# Side-chain swaps in a nanobody designed against an ArsA HSP20-like domain

The target was an ArsA HSP20-like domain-containing protein from Sulfolobaceae, possibly a single domain of it: MPAFRDLDELIKNLIKKEEEKLRRIEEEFEKEFKGFSSPLYSFRETDESYEYLIDMPKANLSTLKVESRPRKLYIACKTKDGKEYRLNITLPEDADPATMDVSKAKWLLKVTIKKRK

The starting binder was a nanobody (VHH): EVQLVESGGGLVQAGGSLRLFCAASGFTDTYYILAWLRQAPGKRREWVADISRSGSAKYADSVKDRFTISRDNAKNTVSLQMNSLKPEDTAIYFCARSHASVGPDDDDIDGAYDYWGQGTQVTVSS

Predicted structure:
């Protein structure tokens, strides 16, 4: 077997191993989101940051939960009529989750995350 | 169990200073906003200040430049330094938690917070 085939197979196996790790993480999140509504959102990029505007009509904001994970933004909130919004957004590679700030006006959330240098 | 416990209230003369503390325990969430609100007798609860995990702080216009909110994430505490106190600052001061900065313009501030402390009395005499 040529040496190029052996190297190509090694690279493919490393890529497959990393893809399988990511798939397991995504499957765990997908199980948590099954059977929930996804709210509408918009995305805007400024020179320094990423901004997400998330619209959750009828939300009971005392139940709001916002978390960041590696390259993920997780949002959950129950509605006043007994349903639940859930949203999982993949963040850009240069987003810095440690800078996340969240504010609200009624049912509209604004999430701002600054870019890394 | 999630708990918020306020301390540092008391009686102070106008022009004086107080520092309030809030100890948070039992939180498992990694992102939350900590806030101070106040309620004078016979009045609606008023948003005073809040602070994000990153240290971004906001203040009501009535306390701007006199009050400073600070947060220690390692100790799970928030404090409110209150300077140049006026008699109209007399109220019960509450520590509260949310997942978003609320600000002064929210028409249902009580409905925005998932956990509340029991409050600490601040009385400012003339």
């Amino acid at each position: 077997m040529p040496a190029f085939r052996d190297l190509d197979e090694l690279i493919k196996n490393l890529i497959k191993k990393e893809e399988e790790k990511l798939r397991r993480i995504e499957e765990e999140f997908e199980k948590e989101f099954k059977g929930f509504s996804s709210p509408l959102y918009s995305f805007r990029e400024t020179d320094e940051s990423y901004e997400y505007l998330i619209d959750m009509p009828k939300a009971n904001l005392s139940t709001l939960k916002v978390e960041s994970r590696p390259r993920k933004l997780y949002i959950a909130c129950k509605t006043k009529d007994g349903k639940e919004y859930r949203l999982n957004i993949t963040l850009p590679e240069d987003a810095d989750p440690a800078t996340m700030d969240v504010s609200k006006a009624k049912w509209l959330l604004k999430v701002t995350i600054k870019k890394r240098k | 169990e999630v708990q918020l416990v306020e301390s540092g209230g008391g009686l102070v003369q106008a022009g004086g200073s107080l520092r309030l503390f809030c100890a948070a325990s039992g939180f498992t969430d990694t992102y939350y906003i900590l806030a101070w609100l106040r309620q004078a007798p016979g009045k609606r609860r008023e948003w005073v200040a809040d602070i994000s995990r990153s240290g971004s702080a906001k203040y009501a216009d009535s306390v701007k430049d006199r009050f400073t909110i600070s947060r220690d994430n390692a100790k799970n505490t928030v404090s409110l330094q209150m300077n140049s106190l006026k008699p109209e600052d007399t109220a019960i001061y509450f520590c509260a938690r949310s997942h978003a900065s609320v600000g002064p313009d929210d028409d249902d501030i009580d409905g925005a917070y998932d956990y509340w402390g029991q409050g600490t009395q601040v009385t400012v005499s003339s």

The site comprised two stretches of the target, Asn60 to Ser68 and Pro97 to Lys104, together with Lys106 and Leu109. It included strand residues 65–68 and 101–104, where hydrophobic and charged side chains lay close together. Numbering is sequential along each chain and follows no antibody scheme.

All structures and effects on binding described here were predicted by computation, and none was measured. Each step made one or two swaps in the baseline, the best binder up to that point.

## CDR1 and CDR3 along the target strands

Step 1 combined T30D and Y31F in CDR1. Thr30 had grazed target Glu67 and Ser68, while Tyr31 lay against target Met100, Asp101 and Val102 and hydrogen-bonded to the Val102 backbone. The pair was predicted to impair binding and was dropped. Asp30 made no lasting contact, and Phe31 kept target Met100 and Val102 but lost the hydrogen bond. The cost could not be assigned to either swap.

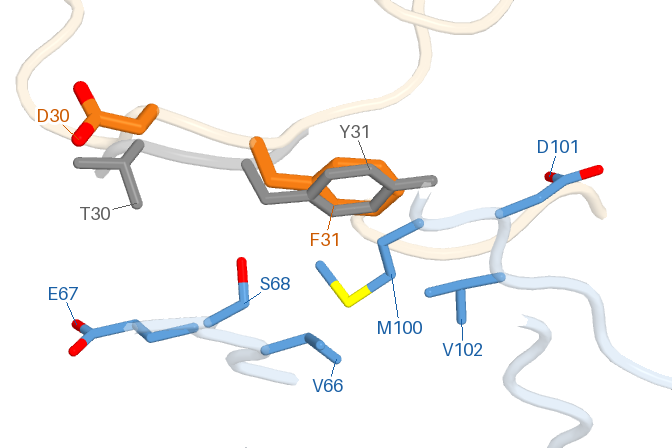
T30D and Y31F near target Glu67, Met100 and Val102, with old side chains gray, new ones orange and target residues blue. The close-ups each come from a single predicted structure, whose polar contacts are dashed; the description keeps to bonds found in a majority of the models.

Step 2 made A100R and Y113F in CDR3. Ala100 had rested on target Val102, Ser103 and Lys104, and Tyr113 had only brushed target Ser62. The variant ranked lower and could not be placed reliably on the target. A long, charged arginine may have fitted poorly in the alanine's space, although it was not tested alone.

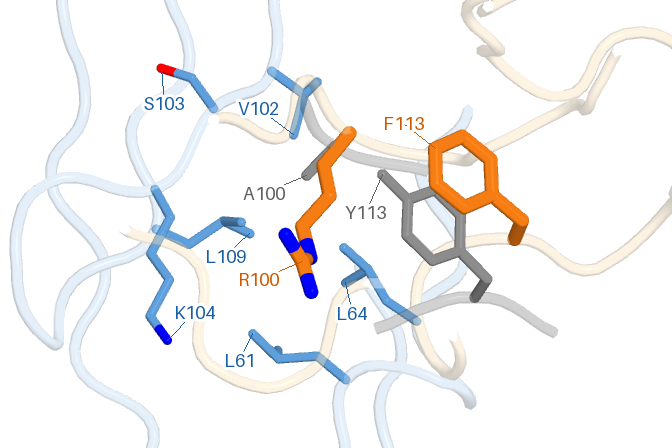
A100R and Y113F with target Leu61, Leu64, Val102 and Lys104.

Step 3 introduced D114T at a CDR3 position in marginal contact with target Ser62. Predicted affinity was lower, and the binding arrangement was uncertain. The aspartate's slight contact did not explain the loss.

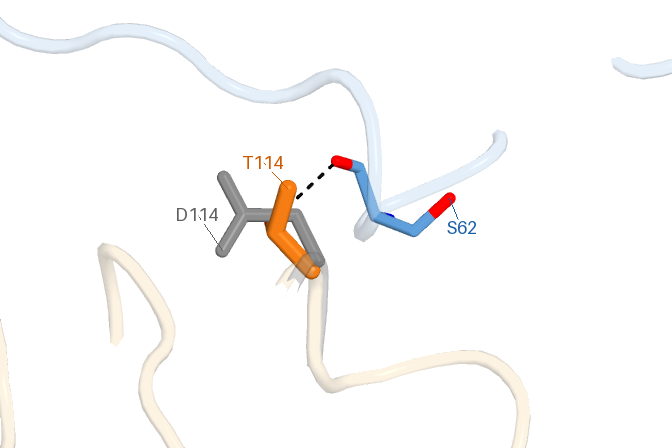
D114T beside target Ser62.

Step 4 paired D29N with T30D. Asp29 had formed a salt bridge with target Lys65 while lying near the like-charged Glu67, and Thr30 had skimmed target Glu67 and Ser68. These swaps were predicted to be damaging. No dependable model of the complex emerged, but a neutral asparagine cannot form a salt bridge, which may have contributed.

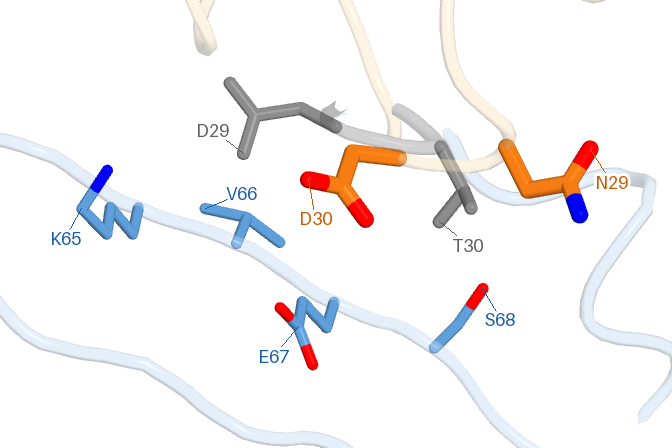
D29N and T30D with target Lys65, Glu67 and Ser68.

In step 5, Y31L replaced the ring lying on target Met100, Asp101 and Val102, and A112V enlarged a CDR3 residue just within reach of target Leu61, Ser62 and Lys104. The design ranked lower. Leu31 touched target Glu67 and Met100, and Val112 met target Leu61 and Lys104. Position 31 lost its hold on target Val102, and binder Asp29 lost its salt bridge, which together may have outweighed the new packing.

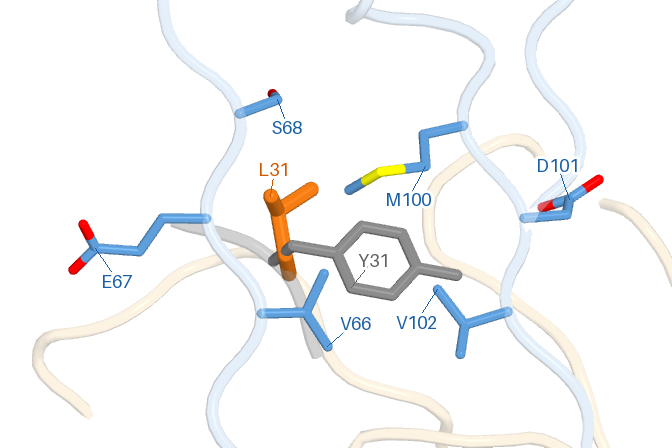
Y31L among target Glu67, Met100, Asp101 and Val102.

Step 6 combined A100V and G111S. Ala100 had contacted target residues 102–104, and Gly111 had shared a backbone hydrogen bond with target Ser62. The pair was predicted to be tolerated, without gain, so the starting design remained the baseline. Val100 additionally reached target Leu64 and Leu109, and Ser111 preserved the backbone bond. The contacts did not show why the extra packing brought no benefit.

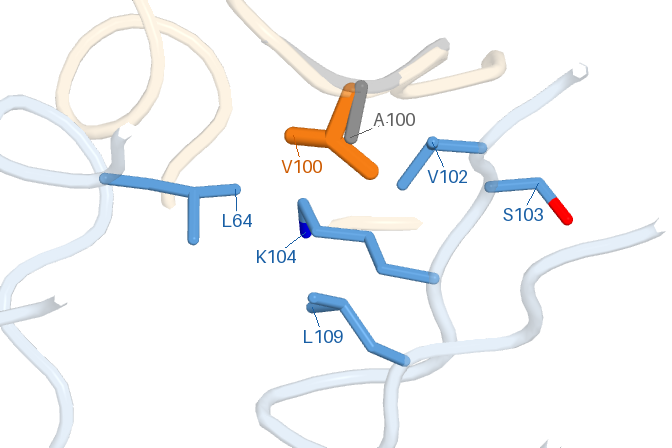
A100V with target Leu64, Val102, Lys104 and Leu109.

Step 7 applied D106Q to the CDR3 aspartate that formed a salt bridge with target Lys104. Predicted affinity was about the same, and the swap was not retained. Gln106 hydrogen-bonded to the same lysine, suggesting that a neutral polar partner could stand in for the charge.

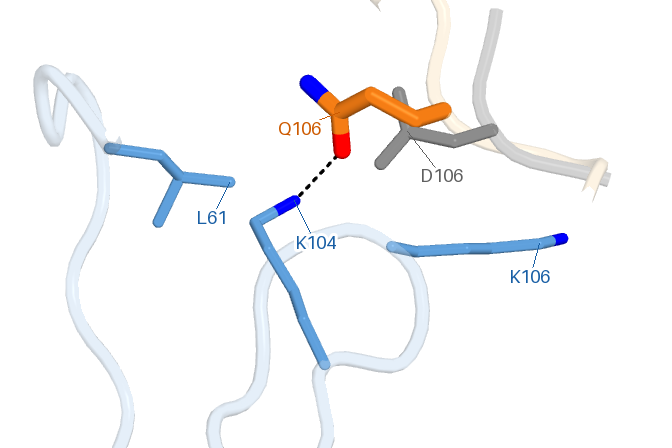
D106Q with target Leu61, Lys104 and Lys106.

## The hydrophobic surface around target Met100 and Val102

Step 8 joined Y31F to the CDR2 swap R53I. Tyr31 had covered target residues 100–102 and bonded to the backbone there, whereas Arg53 had scarcely reached target Pro97 and Ala98. The pair was predicted to improve binding, and both swaps entered the baseline. Phe31 sat against target Val66, Met100 and Val102, a nonpolar surface suited to a phenyl ring, while Ile53 had no persistent partner. Target Asp101 exchanged hydrogen bonds from binder Ser52 and Ser54 for a salt bridge with binder Lys58. Given the contrast with step 1, the accompanying swap evidently mattered, and Y31F could not take sole credit.

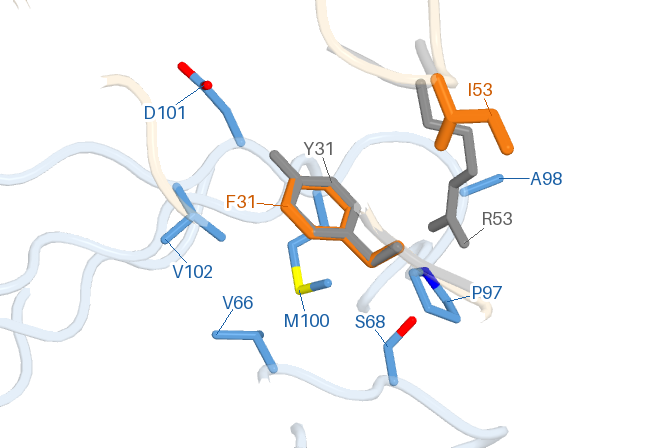
Y31F and R53I with target Val66, Pro97, Ala98, Met100 and Val102.

Step 9 made A100V alone, at the alanine resting on target Val102, Ser103 and Lys104. The variant ranked higher and became the baseline. Val100 kept those contacts and added target Leu64 and Leu109, probably filling hydrophobic space that a methyl group left open. In step 6, either G111S or the different background may have masked this benefit.

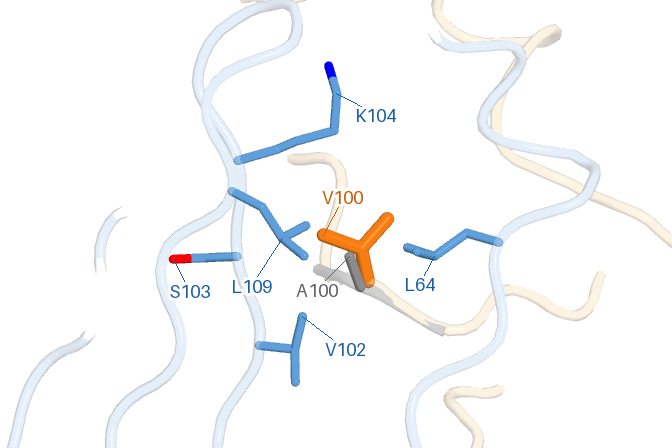
A100V amid target Leu64, Val102, Ser103, Lys104 and Leu109.

Step 10 combined F31Y and D114K. In this baseline, Phe31 lay on target Met100 and Val102, and Asp114 formed a salt bridge with target Lys65. Predicted affinity was far lower. Tyr31 regained its bond to the target Val102 backbone, but Lys114 only grazed target Ser62. Reversing a charge that had paired with a lysine was a plausible cause, though the tyrosine may have shared the blame.

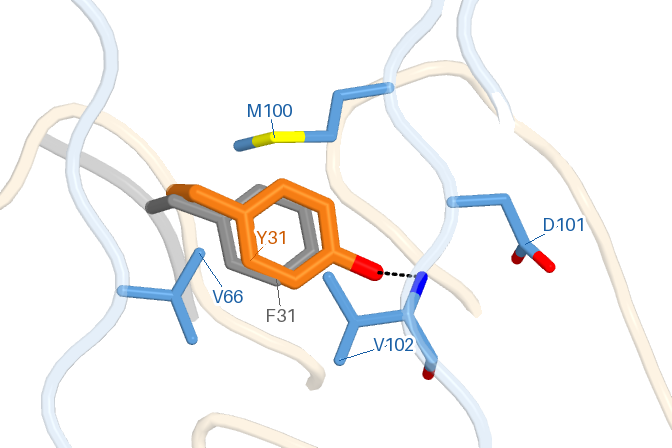
F31Y with target Val66, Met100, Asp101 and Val102.

Step 11 made F31Y together with H99Y. Phe31 had contacted target Met100 and Val102, while His99 in CDR3 lay along target Leu64 and Lys65 and hydrogen-bonded to the Val66 backbone. The combination was predicted to be severely damaging. Tyr99 kept the packing but bonded to target Lys65 instead, and Tyr31 again bonded to target Val102. Both designs that restored tyrosine thus fared badly, hinting that its hydroxyl was unhelpful in this background, although neither isolated it.

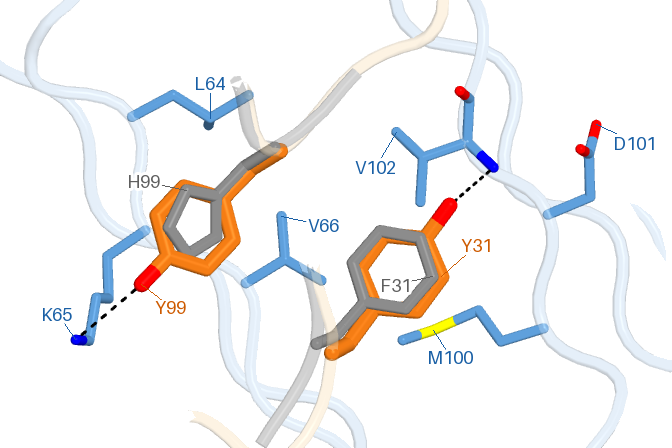
F31Y and H99Y with target Leu64, Lys65, Val66, Met100 and Val102.

Step 12 tested F31L alone, replacing the ring that rested on target Met100 and Val102. The design ranked far lower, and its position on the target was unresolved. Because leucine is also nonpolar, the result suggested that this surface needed the size or flat shape of an aromatic ring as well.

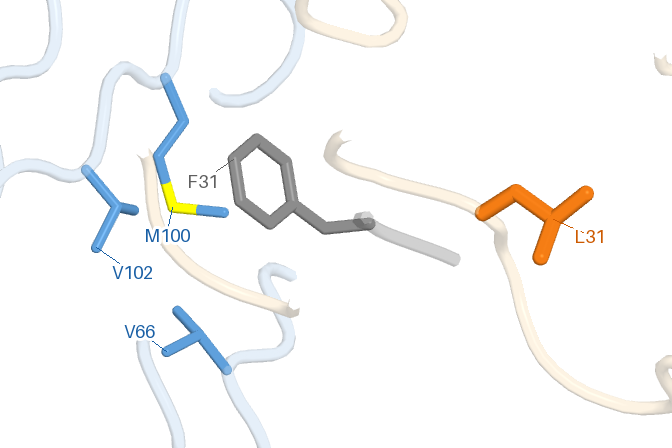
F31L, laid onto the earlier design's pose, with target Val66, Met100 and Val102.

Step 13 paired F31N with G111A, altering the same ring and the glycine whose backbone bonded to target Ser62. The swaps were predicted to impair binding greatly. Asn31 touched target Met100 and bonded to the Val66 backbone but no longer covered target Val102. Ala111 kept its backbone bond, and binder Thr30 gained a hydrogen bond to target Glu67. The new polar contacts apparently could not replace aromatic packing, though a cost from G111A was not excluded.

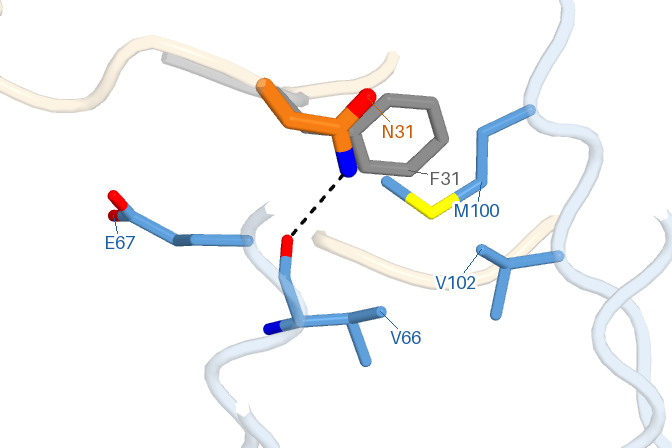
F31N with target Val66, Glu67, Met100 and Val102.

## Around target Asp101, Lys104 and Lys65

Step 14 introduced I33F and K58R. Ile33 in CDR1 had lightly touched target Val102, and Lys58 in CDR2 had formed the salt bridge with target Asp101. Predicted affinity was lower. Phe33 remained peripheral, Arg58 found no stable partner, and binder Val100 and Ser101 lost contact with target Leu109 and Ser103, respectively. Keeping the positive charge did not keep the salt bridge, and either that loss or the looser CDR3 packing could have been responsible.

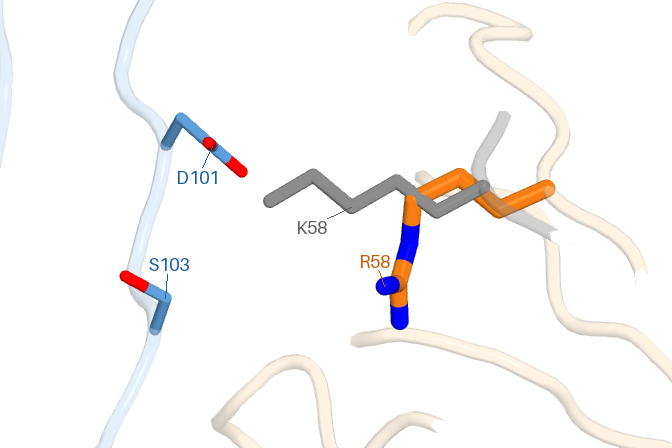
K58R with target Asp101 and Ser103.

Step 15 made R97L and D106N in CDR3. Arg97 had lain near the like-charged target Lys65, and Asp106 had paired with target Lys104. The variant ranked far lower and yielded no trustworthy binding geometry. Since a neutral amide at position 106 had been tolerated in step 7, suspicion fell on R97L, perhaps through a change in loop shape. Asparagine is shorter than glutamine, however, and may also have failed to reach the lysine.

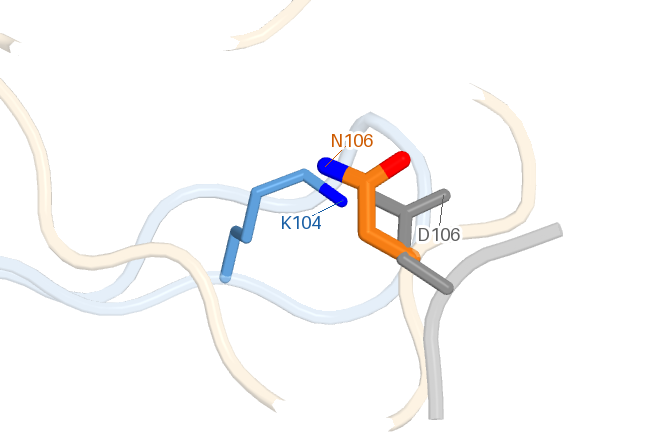
D106N, superimposed on the earlier design's pose, with target Lys104.

## The rim of the site

Step 16 combined S54F and S56K in CDR2. Both serines had made only glancing contacts, Ser54 with target Ala98 and Met100 and Ser56 with target Asp101. The pair was predicted to be advantageous and was carried into the baseline. Phe54 lay across target Pro97, Ala98 and Met100, and Lys56 rested against target Asp101. The ring probably buried nonpolar surface that serine could not cover, and the lysine brought a complementary charge near the aspartate, but their contributions were not separated.

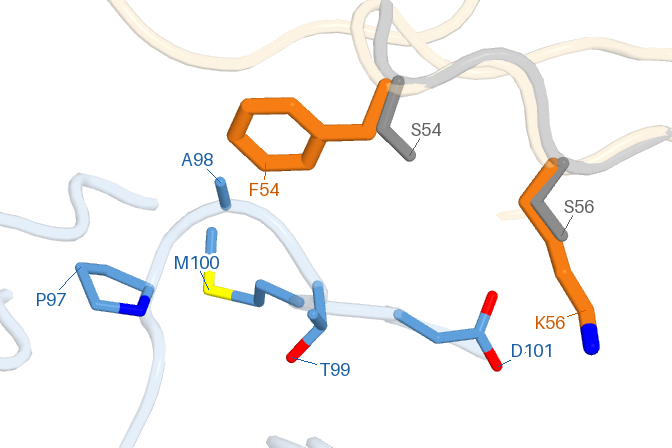
S54F and S56K with target Pro97, Ala98, Met100 and Asp101.

Step 17 applied V102Y to the binder's own Val102, a CDR3 residue that leaned on target Lys104. This swap was predicted to impair binding. Tyr102 retained that contact and added target Leu61, so the contacts offered no explanation. The bulkier ring may have been awkward for the loop to accommodate.

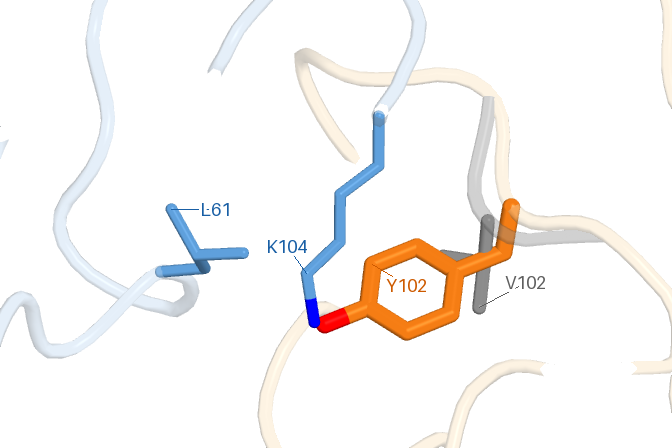
V102Y with target Leu61 and Lys104.

Step 18 made T30D alone, at the threonine that brushed target Glu67 and Ser68. Predicted affinity was essentially unchanged, and the baseline stood. Asp30 formed a salt bridge with target Arg69 but also approached the negatively charged target Glu67, so attraction and repulsion may have cancelled.

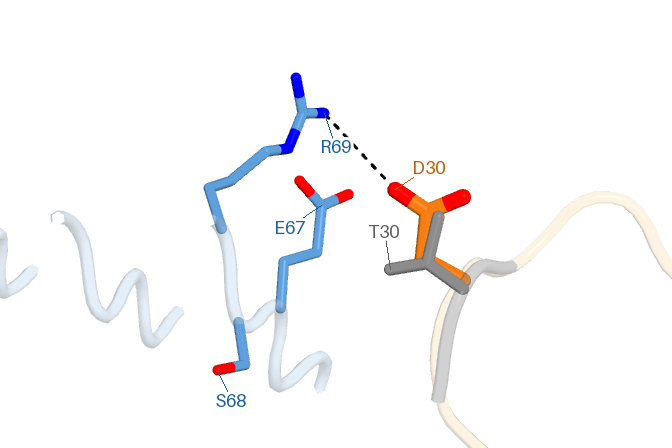
T30D with target Glu67, Ser68 and Arg69.

## The interface as a whole

The best design was the one from step 16, carrying Y31F, R53I, S54F, S56K and A100V. It ranked far higher than the starting nanobody, and its interface was modelled with confidence.

Its sequence was: EVQLVESGGGLVQAGGSLRLFCAASGFTDTFYILAWLRQAPGKRREWVADISIFGKAKYADSVKDRFTISRDNAKNTVSLQMNSLKPEDTAIYFCARSHVSVGPDDDDIDGAYDYWGQGTQVTVSS

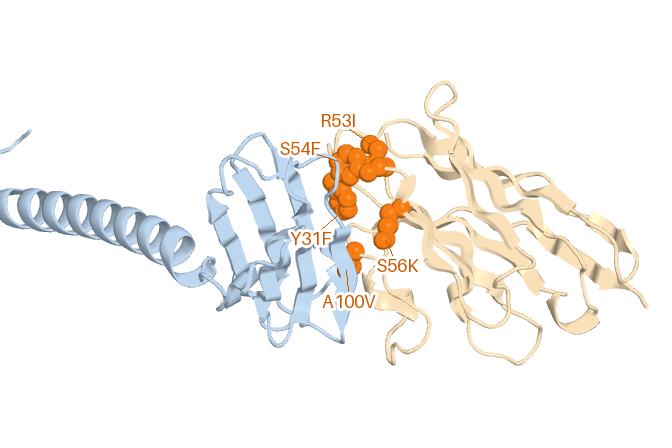
The whole final complex, with the target pale blue, the binder pale orange and side chains that differ from the start as orange spheres.

The predictions favored a binder that covered the target's nonpolar surface with side chains of matching shape. Phenylalanine suited binder position 31, against target Val66, Met100 and Val102, and a compact valine suited position 100, reaching target Leu64 and Leu109. In CDR2, they favored Phe54 over target Pro97, Ala98 and Met100 together with Lys56 beside target Asp101. Ile53 accompanied a gain but had no clear role at the interface.

Around this core, the best-ranked design kept salt bridges from binder Asp29, Lys58 and Asp106 to target Lys65, Asp101 and Lys104, respectively, although glutamine was tolerated at position 106. Binder His99, Ser101 and Gly111 hydrogen-bonded to the target backbone at Val66, Val102 and Ser62.

Single swaps argued against leucine at binder position 31, tyrosine at 102 and threonine at 114. With less certainty, because the swaps came in pairs, the predictions also disfavored asparagine or a restored tyrosine at 31, phenylalanine at 33, arginine at 58 or 100, lysine at 114, and the replacements tried for binder Asp29, Arg97 and His99.